# Editing an antibody against a viral OTU domain

The target is the OTU domain of putative ubiquitin thioesterase 232R from Invertebrate iridescent virus 6. The site spans loops, helical residues and strands, and the binder is an antibody Fv.

Target sequence: FRMINVPLDGNCMFSVIGRAFNTSSSVIRQHTVDYLRRCKGSFDHIPANIDDPTINWNDYIDRLEEDACWGDNTALFAASLALNFQAHILQVAGGDEGSWIRFGVNETNMGRIVNMGYLDNFHYIALEPF

Starting design: VH: QVQLQESGPGLVKPSETLSLTCTVSGFSVSNSEVHWVRQAPGKGLEWLGVIYLGVATLYNTPFTSRLTISVDTSKNQFSLKLSSVTAADTAVYYCARKYRYGFDHWGQGTLVTVSS VL: EIVLTQSPDFQSVTPKEKVTITCRASQSVKSVLHWYQQKPDQSPKLLIKHASTLESGIPSRFSGSGSGTDFTLTINSLEAEDAATYYCQQDYGFISTFGQGTKLEIK

The two are predicted to dock like this:
Amino acid sequence: FRMINVPLDGNCMFSVIGRAFNTSSSVIRQHTVDYLRRCKGSFDHIPANIDDPTINWNDYIDRLEEDACWGDNTALFAASLALNFQAHILQVAGGDEGSWIRFGVNETNMGRIVNMGYLDNFHYIALEPF
Amino acid sequence: QVQLQESGPGLVKPSETLSLTCTVSGFSVSNSEVHWVRQAPGKGLEWLGVIYLGVATLYNTPFTSRLTISVDTSKNQFSLKLSSVTAADTAVYYCARKYRYGFDHWGQGTLVTVSS
Amino acid sequence: EIVLTQSPDFQSVTPKEKVTITCRASQSVKSVLHWYQQKPDQSPKLLIKHASTLESGIPSRFSGSGSGTDFTLTINSLEAEDAATYYCQQDYGFISTFGQGTKLEIK
Repeated sequence: FRMINVPLDGNCMFSVIGRAFNTSSSVIRQHTVDYLRRCKGSFDHIPANIDDPTINWNDYIDRLEEDACWGDNTALFAASLALNFQAHILQVAGGDEGSWIRFGVNETNMGRIVNMGYLDNFHYIALEPF
Repeated sequence: QVQLQESGPGLVKPSETLSLTCTVSGFSVSNSEVHWVRQAPGKGLEWLGVIYLGVATLYNTPFTSRLTISVDTSKNQFSLKLSSVTAADTAVYYCARKYRYGFDHWGQGTLVTVSS
Repeated sequence: EIVLTQSPDFQSVTPKEKVTITCRASQSVKSVLHWYQQKPDQSPKLLIKHASTLESGIPSRFSGSGSGTDFTLTINSLEAEDAATYYCQQDYGFISTFGQGTKLEIK
């Protein structure tokens, strides 16, 4: 894979997904938010990396809709469901060689794969063949 | 009310596929988060992977190529398949439910021994 | 991978004393850290979730504290039934991990 950087501006996760779908980060963000609003109670029990257990789910979604609001693992999971993809993530932190993870809609249900790098636990980059 | 129970063969030959079932009650598999954890004899807990909402998965890095977690919604069952097993895969295997934070309900565990 | 290191690995303790177990994460996990008790031949049991929230049905002598990288489980008057192995767990990162465990025995 070749590495393609995107701006470090709070939109990077959505920008990387946008490259795979040939659209903007704002379009990907809106698809993700619209999906979350339709899901009602399905995400009530999946706050894996939400630090505040008392956060109102609607307030979380409203904040995620704002431009430059950083995507988190919950947002990536929701984007995967909204757009029917599995993320293949090369996770690299510090001196690590990096490791691949497959996250999101499983192989039976997914429509495509989105390859991405996740650097130092805060920045997403695109990974594209050759 | 919430219950999970693992089942499957206790003995698996090297190079074959380990196949386990987790039968659940008191919650819906299609609106759930179910994790698999194993524990080698005398060792600590090792997280294997998760299935979300019956459709989305995440696997621990060492198992990415060998592990499949799936669901049969009509039977309220989760399945774990681990291919190409070795003696290092001998362990007690647990399925566990996560509700918001932490694994609040665990199955009793099932010992799987990998031996020729 | 987020590594969780517990201290101590093993502790022999006198009943009714205060016991403190620590868990140190290799990077911040915010407050998304949980504690489990496991007795021999039993499944793990959730004690503390989200750093400090006591799980329903767990005795009030158990408490948790910390955030970021440093976390503590406290047992404020050890009882004989508390002899067990204790694990911390984070599920803040993509890949959930457990500490190596702390075994408590009664003197």

All structures and effects on binding here are computed predictions, not measurements. Numbering runs sequentially along each chain. Binder residues are marked heavy or light, and all others belong to the target. Each trial edits the current lead, the best design so far, and is compared with it.

## 1. What does heavy Glu33Ser do?

Heavy Glu33Ser ranks better and becomes the current lead. In CDR-H1, the glutamate only grazes target His45 and Ile46, and the serine grazes His45 alone. The contacts do not explain the gain, though removing a poorly paired negative charge near an acidic target loop may help.

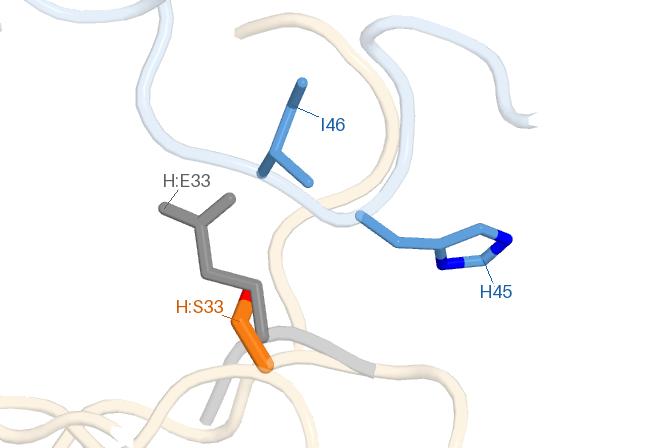
Heavy Glu33Ser beside target His45 and Ile46, with the old side chain gray, the new one orange and target residues blue. In every panel, a dashed line is a polar contact in that particular model; a bond that most other predictions lack is treated as absent in the text.

## 2. How does heavy Asn31Lys + Leu58Val fare?

The pair brings a predicted gain and is carried forward. Heavy 31 gives up its backbone hydrogen bond to target His45. In CDR-H2, the smaller heavy Val58 stays against target Phe103 but no longer reaches Ile101. These losses offer no clear reason for the improvement, and neither edit can be credited alone.

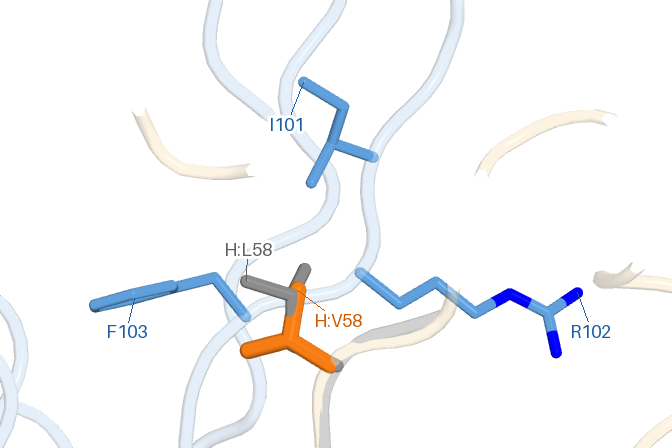
Heavy Leu58Val with target Ile101, Arg102 and Phe103.

## 3. What follows from heavy Tyr52Asp + light Ile95Leu?

This variant is inferior by the score and is dropped. Heavy Asp52 keeps the tyrosine's contacts with target Pro47 and Phe77 but loses Ile46, while light 95 meets Ile101 either way. Elsewhere, hydrogen bonds to target Asp44 and Asp51 disappear. Either edit could be responsible.

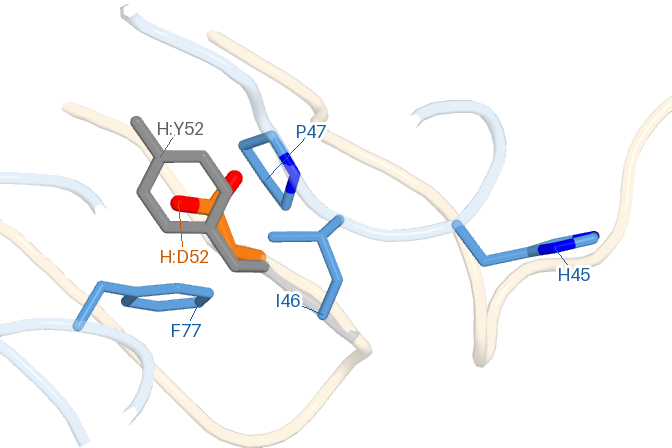
Heavy Tyr52Asp among target His45, Ile46, Pro47 and Phe77.

## 4. What about heavy Val34Trp + heavy Tyr52Asp + light Ser31Lys?

The combination ranks slightly better, and all three edits enter the current lead. Heavy Asp52 trades contact with target Ile46 and Pro47 for a hydrogen bond to His45, a natural partner for a carboxylate, and still touches Phe77. Light Lys31 keeps the backbone bond to target Asp51 but loses the serine's side-chain bond. Heavy 34 has no lasting target contact before or after. Since heavy Tyr52Asp also appears in trial 3, its value may depend on the accompanying edits.

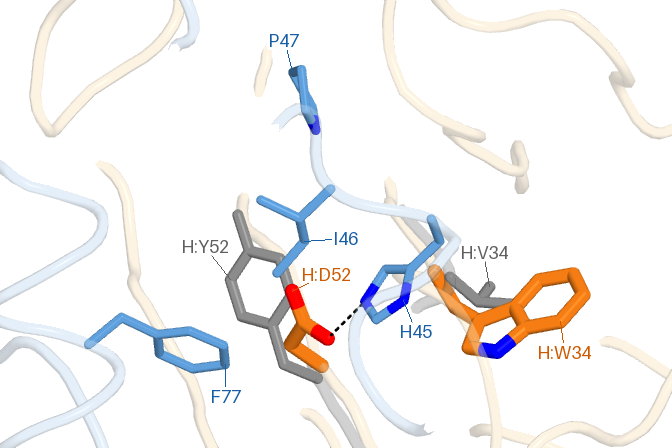
Heavy Tyr52Asp + Val34Trp, shown with target His45, Ile46, Pro47 and Phe77.

## 5. What happens with light Lys30Ser?

Light Lys30Ser is predicted to weaken binding greatly, so the lysine stays. In CDR-L1, the lysine lies against target Asp51, and the serine hydrogen-bonds to it instead. A short, neutral side chain apparently cannot replace a long, positive one beside this acid. The bond from heavy Asp52 to target His45 is also lost.

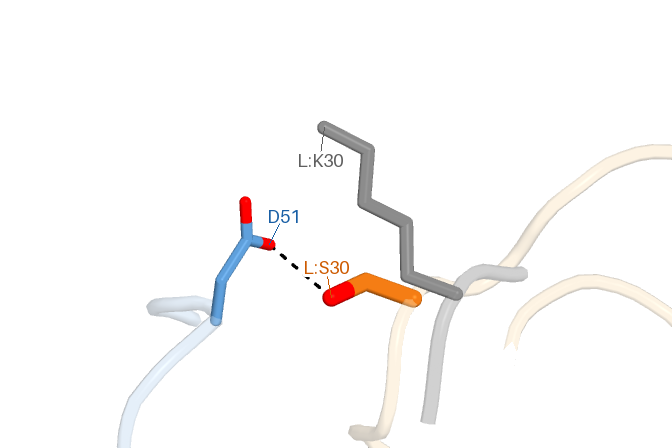
Light Lys30Ser next to target Asp51.

## 6. How does light Lys30Arg compare?

Light Lys30Arg ranks about the same and is not adopted. Where the lysine rests against target Asp51, the arginine forms a salt bridge and also touches Ile50. Together with the serine result, this suggests that positive charge or reach matters more here than a particular bond.

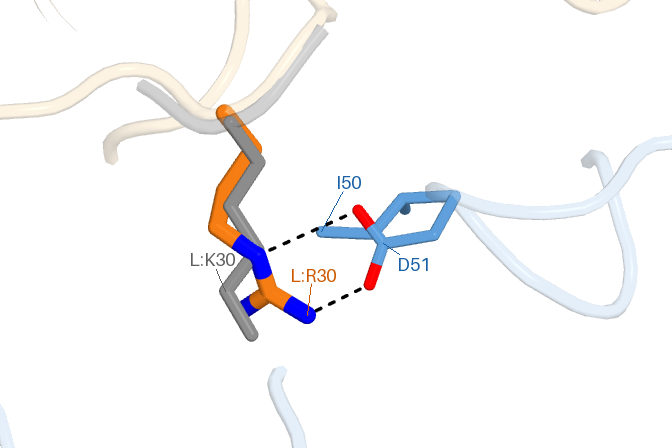
Light Lys30Arg with target Ile50 and Asp51.

## 7. What is the effect of light Phe94Glu?

Light Phe94Glu is far less likely to bind, by the model, and is set aside. The CDR-L3 phenylalanine nestles among target Asn73, Leu76, Ile89, Ile101, Phe103 and Tyr118. With glutamate, the antibody cannot be placed reliably, so its new contacts are unknown. Burying a charge in this largely hydrophobic pocket is probably costly.

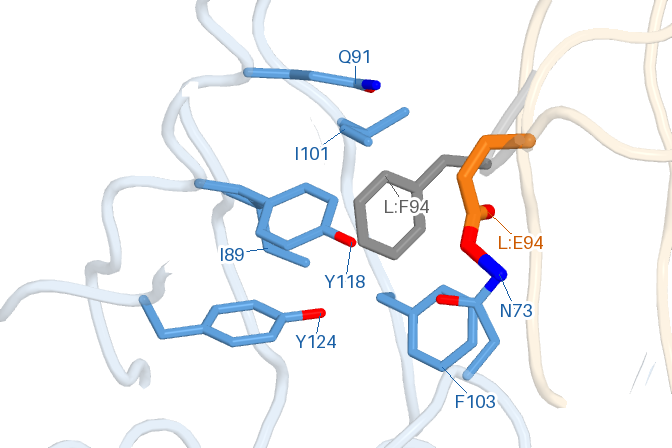
Light Phe94Glu with target Asn73, Ile89, Ile101, Phe103 and Tyr118.

## 8. Where does heavy Val55Gln rank?

Heavy Val55Gln is about level with the current lead, which stays. The glutamine touches target Leu81 in place of Asn109, while the backbone hydrogen bonds to Asn106 persist. Those bonds use no side-chain atoms of heavy 55, which may leave room for some substitutions.

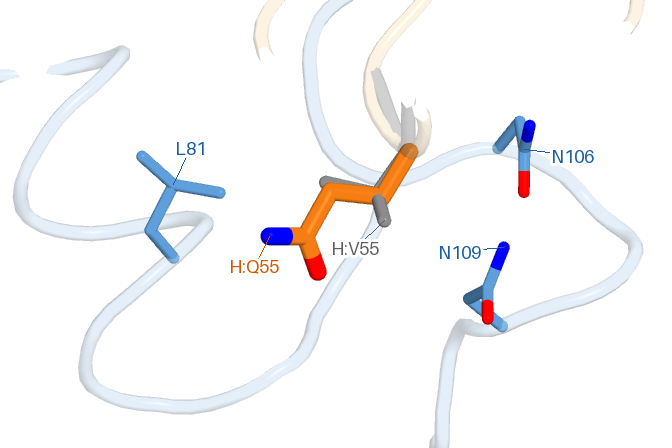
Heavy Val55Gln near target Leu81, Asn106 and Asn109.

## 9. What comes of heavy Leu53Ser + light Lys30Tyr?

The result is a large predicted loss, and neither edit is kept. Heavy Leu53 leans on target His45 and Phe77, whereas the serine makes no consistent contact. Light Tyr30 still meets target Asp51 but carries no positive charge. Lost hydrophobic packing, lost attraction to the acid, or both could account for the drop.

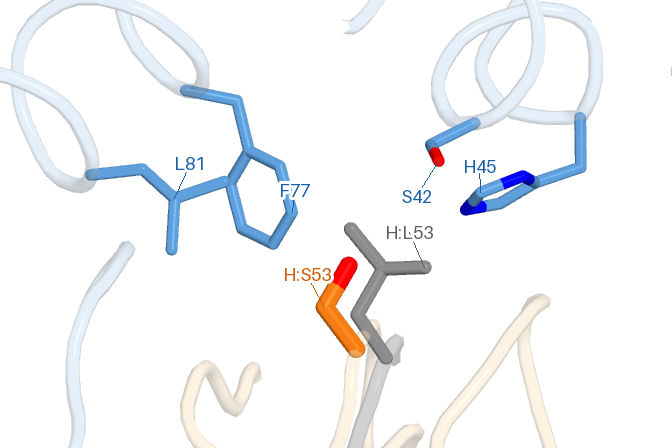
Heavy Leu53Ser with target Ser42, His45, Phe77 and Leu81.

## 10. What does heavy Ala56Val + Val58Asn do?

Predicted binding is essentially unchanged, and the current lead stands. Heavy Val56 retains the alanine's contacts with target Phe77 and Gly104 and adds Leu81 and Val105. Heavy Asn58 touches target Phe103 as the valine does. Both edits may be neutral, or extra packing may offset a polar group beside an aromatic ring.

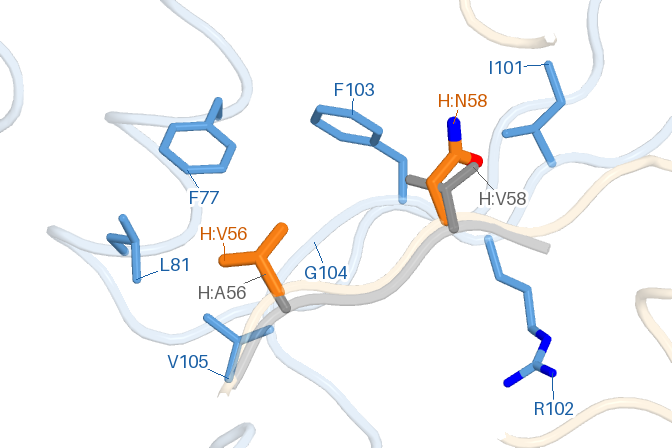
Heavy Ala56Val + Val58Asn with target Phe77, Leu81, Phe103, Gly104 and Val105.

## 11. How does heavy Asp52Tyr + Leu53Asn + Val55Glu fare?

It ranks far worse and is discarded. Heavy Tyr52 loses the hydrogen bond to target His45, keeps Phe77 and gains Pro47. Heavy Asn53 touches target Ile46 instead of His45 and Phe77. Heavy Glu55 keeps its backbone bonds but exchanges target Asn109 for Leu81, bringing a charge toward a hydrophobic residue. The cost cannot be assigned to any single edit.

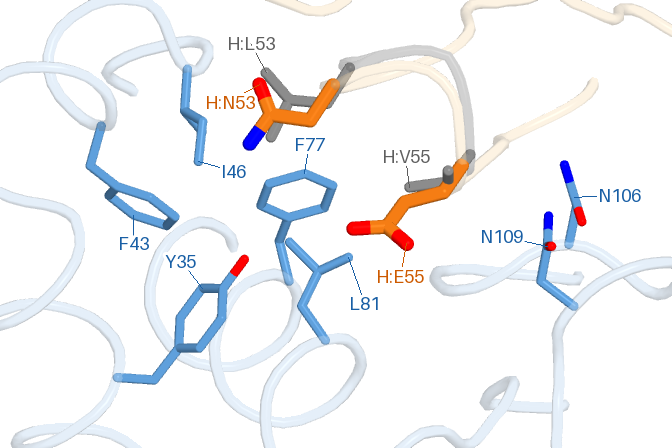
Heavy Val55Glu + Leu53Asn with target Ile46, Phe77, Leu81, Asn106 and Asn109.

## 12. What happens with heavy Thr57Asn + light Phe94Thr?

The pair is far inferior by the score and is not retained. In the current lead, heavy Thr57 bonds backbone to backbone with target Gly104 and touches Asn106, while light Phe94 fills the hydrophobic pocket. The variant has no trustworthy modelled arrangement. Losing the ring is a plausible cause, given trial 7, but the edits are not separated.

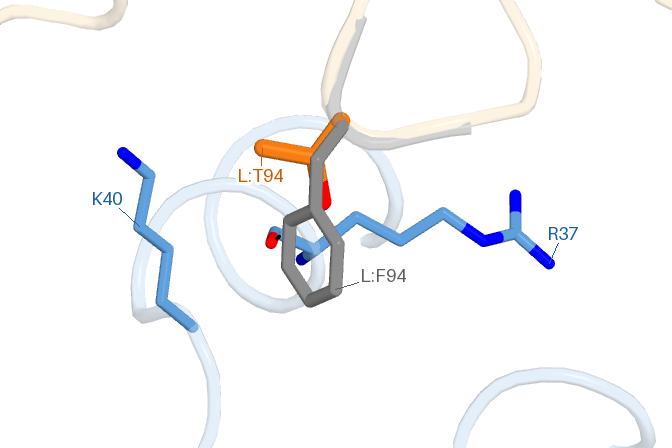
Light Phe94Thr, with the old binder overlaid on the new pose, and target Arg37 and Lys40.

## 13. What about heavy Ser32Tyr + light Gly93Asn?

The ranking hardly moves, so both edits are left behind. Heavy 32 contacts target His45 as either residue. Light Asn93 hydrogen-bonds to target Asn73 and Asn121, where the glycine only brushes Asn73. Next door, light Phe94 loses target Leu76 and light Ile95 loses Ile101, which may cancel the benefit of the new bonds.

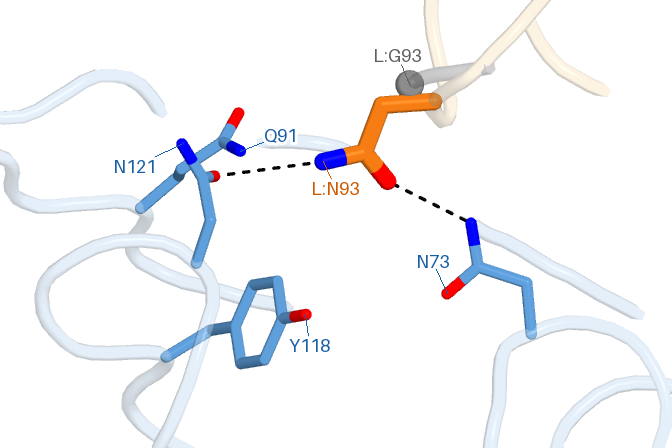
Light Gly93Asn among target Asn73, Gln91, Tyr118 and Asn121.

## 14. How does light Phe94Leu compare?

Light Phe94Leu is predicted to weaken binding, and the phenylalanine remains. The leucine still reaches target Asn73, Ile101 and Phe103 but misses Leu76, Ile89 and Tyr118. The penalty is milder than with glutamate, suggesting that the pocket rewards both hydrophobic character and the size and shape of the ring.

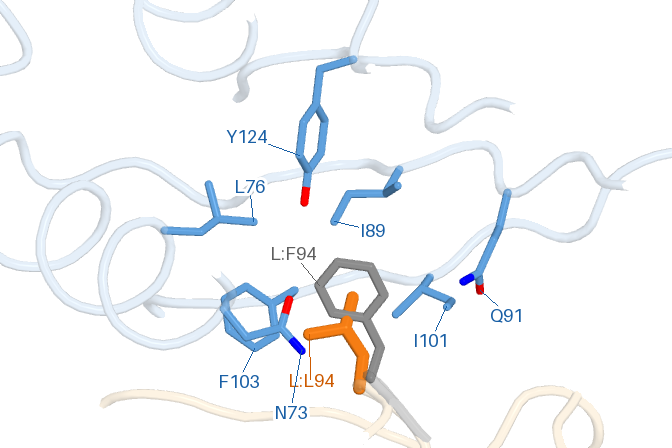
Light Phe94Leu with target Asn73, Leu76, Ile89, Ile101 and Phe103.

## 15. What follows from heavy Leu53Tyr + Thr57Ser + Val58Phe?

By the model, this variant is much less likely to bind, and it goes no further. In the current lead, these CDR-H2 positions meet target His45, Phe77, Phe103, Gly104 and Asn106. The variant's placement is too uncertain to give new contacts. Two added aromatic rings might crowd the surface, but that is conjecture.

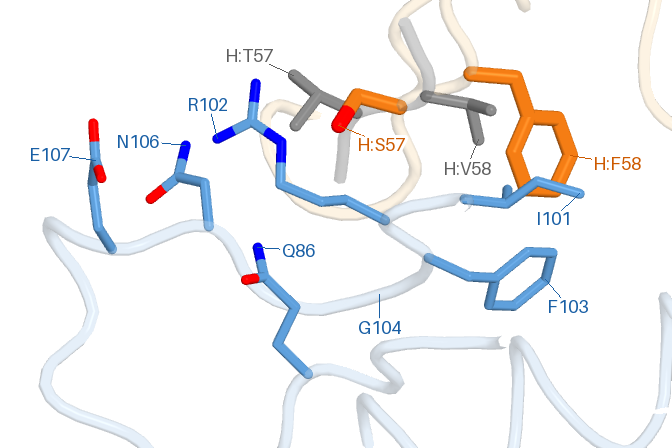
Heavy Thr57Ser + Val58Phe with target Ile101, Arg102, Phe103, Gly104 and Asn106.

## 16. What is the effect of heavy Val55Asn?

Heavy Val55Asn gives a predicted loss, so the valine is kept. The asparagine touches target Leu81 and turns the Asn109 contact into a hydrogen bond, but retains only part of the backbone bonding to Asn106. The antibody also shifts on the target. Since glutamine is tolerated, disturbed geometry seems a likelier cause than polarity alone.

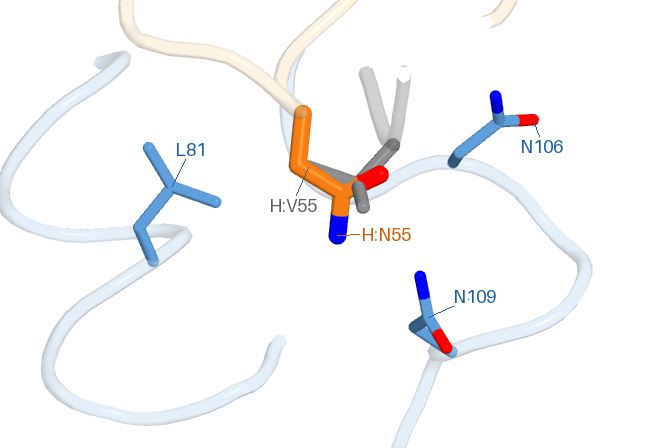
Heavy Val55Asn beside target Leu81, Asn106 and Asn109.

## 17. Where does heavy Tyr101Phe rank?

Heavy Tyr101Phe roughly ties with the current lead and does not replace it. The CDR-H3 ring still sits against target Pro47, Ile50 and Pro53. Removing its hydroxyl removes the hydrogen bonds to the backbone of target Asn49 and Ile50. They appear to add little, perhaps because water can satisfy the same groups.

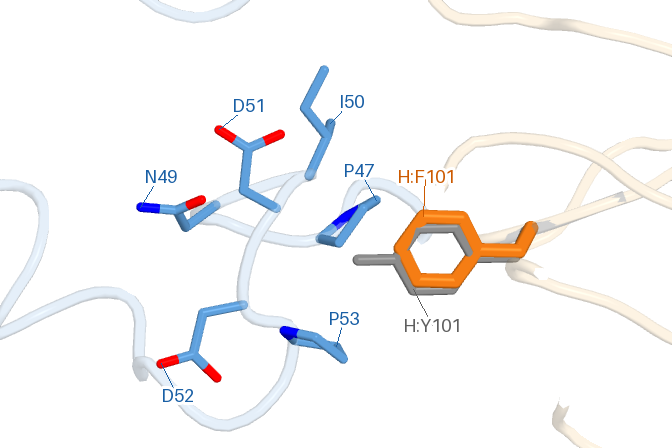
Heavy Tyr101Phe along target Pro47, Asn49, Ile50 and Pro53.

## 18. What comes of heavy Thr57Met + Arg100Leu + Tyr101Glu?

There is no clear predicted gain or loss, and the current lead holds. Heavy Met57 keeps the backbone bond to target Gly104 and adds contact with Arg102. Heavy Leu100 keeps the backbone bond to target His45, loses the bond to Asp44 and gains Ile46. Of the tyrosine's partners, heavy Glu101 retains only target Pro53. The surviving backbone bonds and new packing may balance the losses.

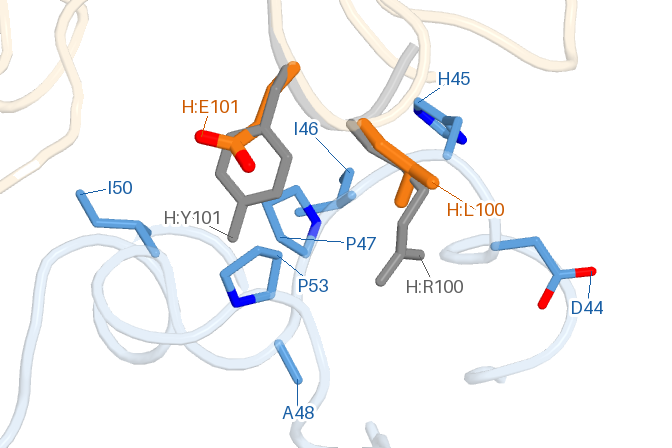
Heavy Arg100Leu + Tyr101Glu with target Asp44, His45, Ile46, Pro47, Ile50 and Pro53.

## 19. What does heavy Asp52Asn + Val55Glu do?

The pair is predicted to weaken binding sharply and is dropped. Heavy Asn52 touches target Pro47 and Phe77 but lacks the aspartate's bond to His45. Heavy Glu55 again swaps target Asn109 for Leu81 while holding Asn106, and heavy Arg100 loses its bonds to Asp44 and His45. Trial 11 also removes heavy Asp52 and adds heavy Glu55, so the two effects remain entangled.

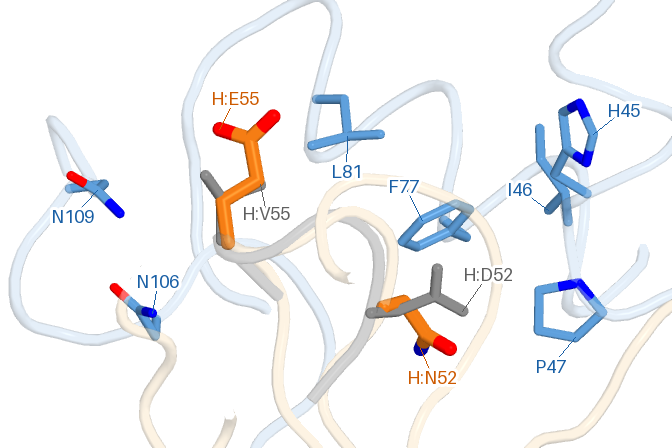
Heavy Val55Glu + Asp52Asn with target His45, Pro47, Phe77, Leu81 and Asn106.

## Which design ranks best overall?

The design from trial 4 is best, and it ranks far better than the start. It carries heavy Asn31Lys + Glu33Ser + Val34Trp + Tyr52Asp + Leu58Val and light Ser31Lys, and its interface is predicted with confidence.

Final design: VH: QVQLQESGPGLVKPSETLSLTCTVSGFSVSKSSWHWVRQAPGKGLEWLGVIDLGVATVYNTPFTSRLTISVDTSKNQFSLKLSSVTAADTAVYYCARKYRYGFDHWGQGTLVTVSS VL: EIVLTQSPDFQSVTPKEKVTITCRASQSVKKVLHWYQQKPDQSPKLLIKHASTLESGIPSRFSGSGSGTDFTLTINSLEAEDAATYYCQQDYGFISTFGQGTKLEIK

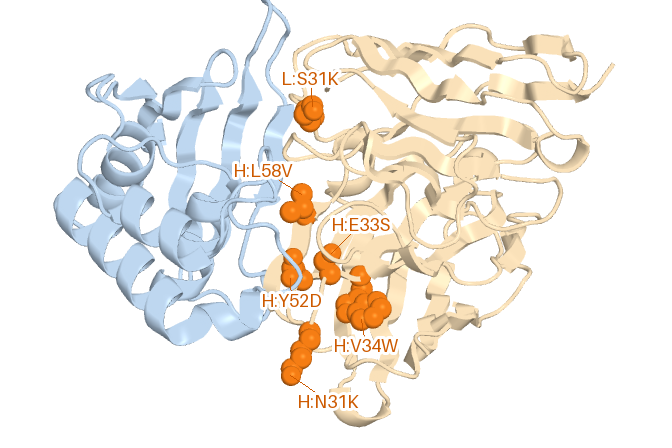
The whole final complex, with the target pale blue, the binder pale orange and side chains that differ from the start as orange spheres.

## What does this target want from a binder?

The predictions most clearly favor a large hydrophobic ring at light 94, in the pocket lined by target Leu76, Ile89, Ile101, Phe103 and Tyr118, and lysine or arginine at light 30, beside target Asp51. At heavy 33, they prefer serine to glutamate.

In CDR-H2, they favor backbone bonds from heavy 55 and 57 to target Asn106 and Gly104, with valine or glutamine at heavy 55. Heavy Asp52 and Leu53 appear to suit target His45 and Phe77, though that evidence comes only from combined edits. Heavy 100 and 101 seem more tolerant of change.

The predictions argue against a smaller or charged residue at light 94, serine at light 30 and asparagine at heavy 55. Less certainly, they disfavor glutamate at heavy 55, small polar residues at heavy 53, and aromatic bulk added at heavy 53 and 58 together. An extra hydrogen bond alone is no reason to expect stronger binding.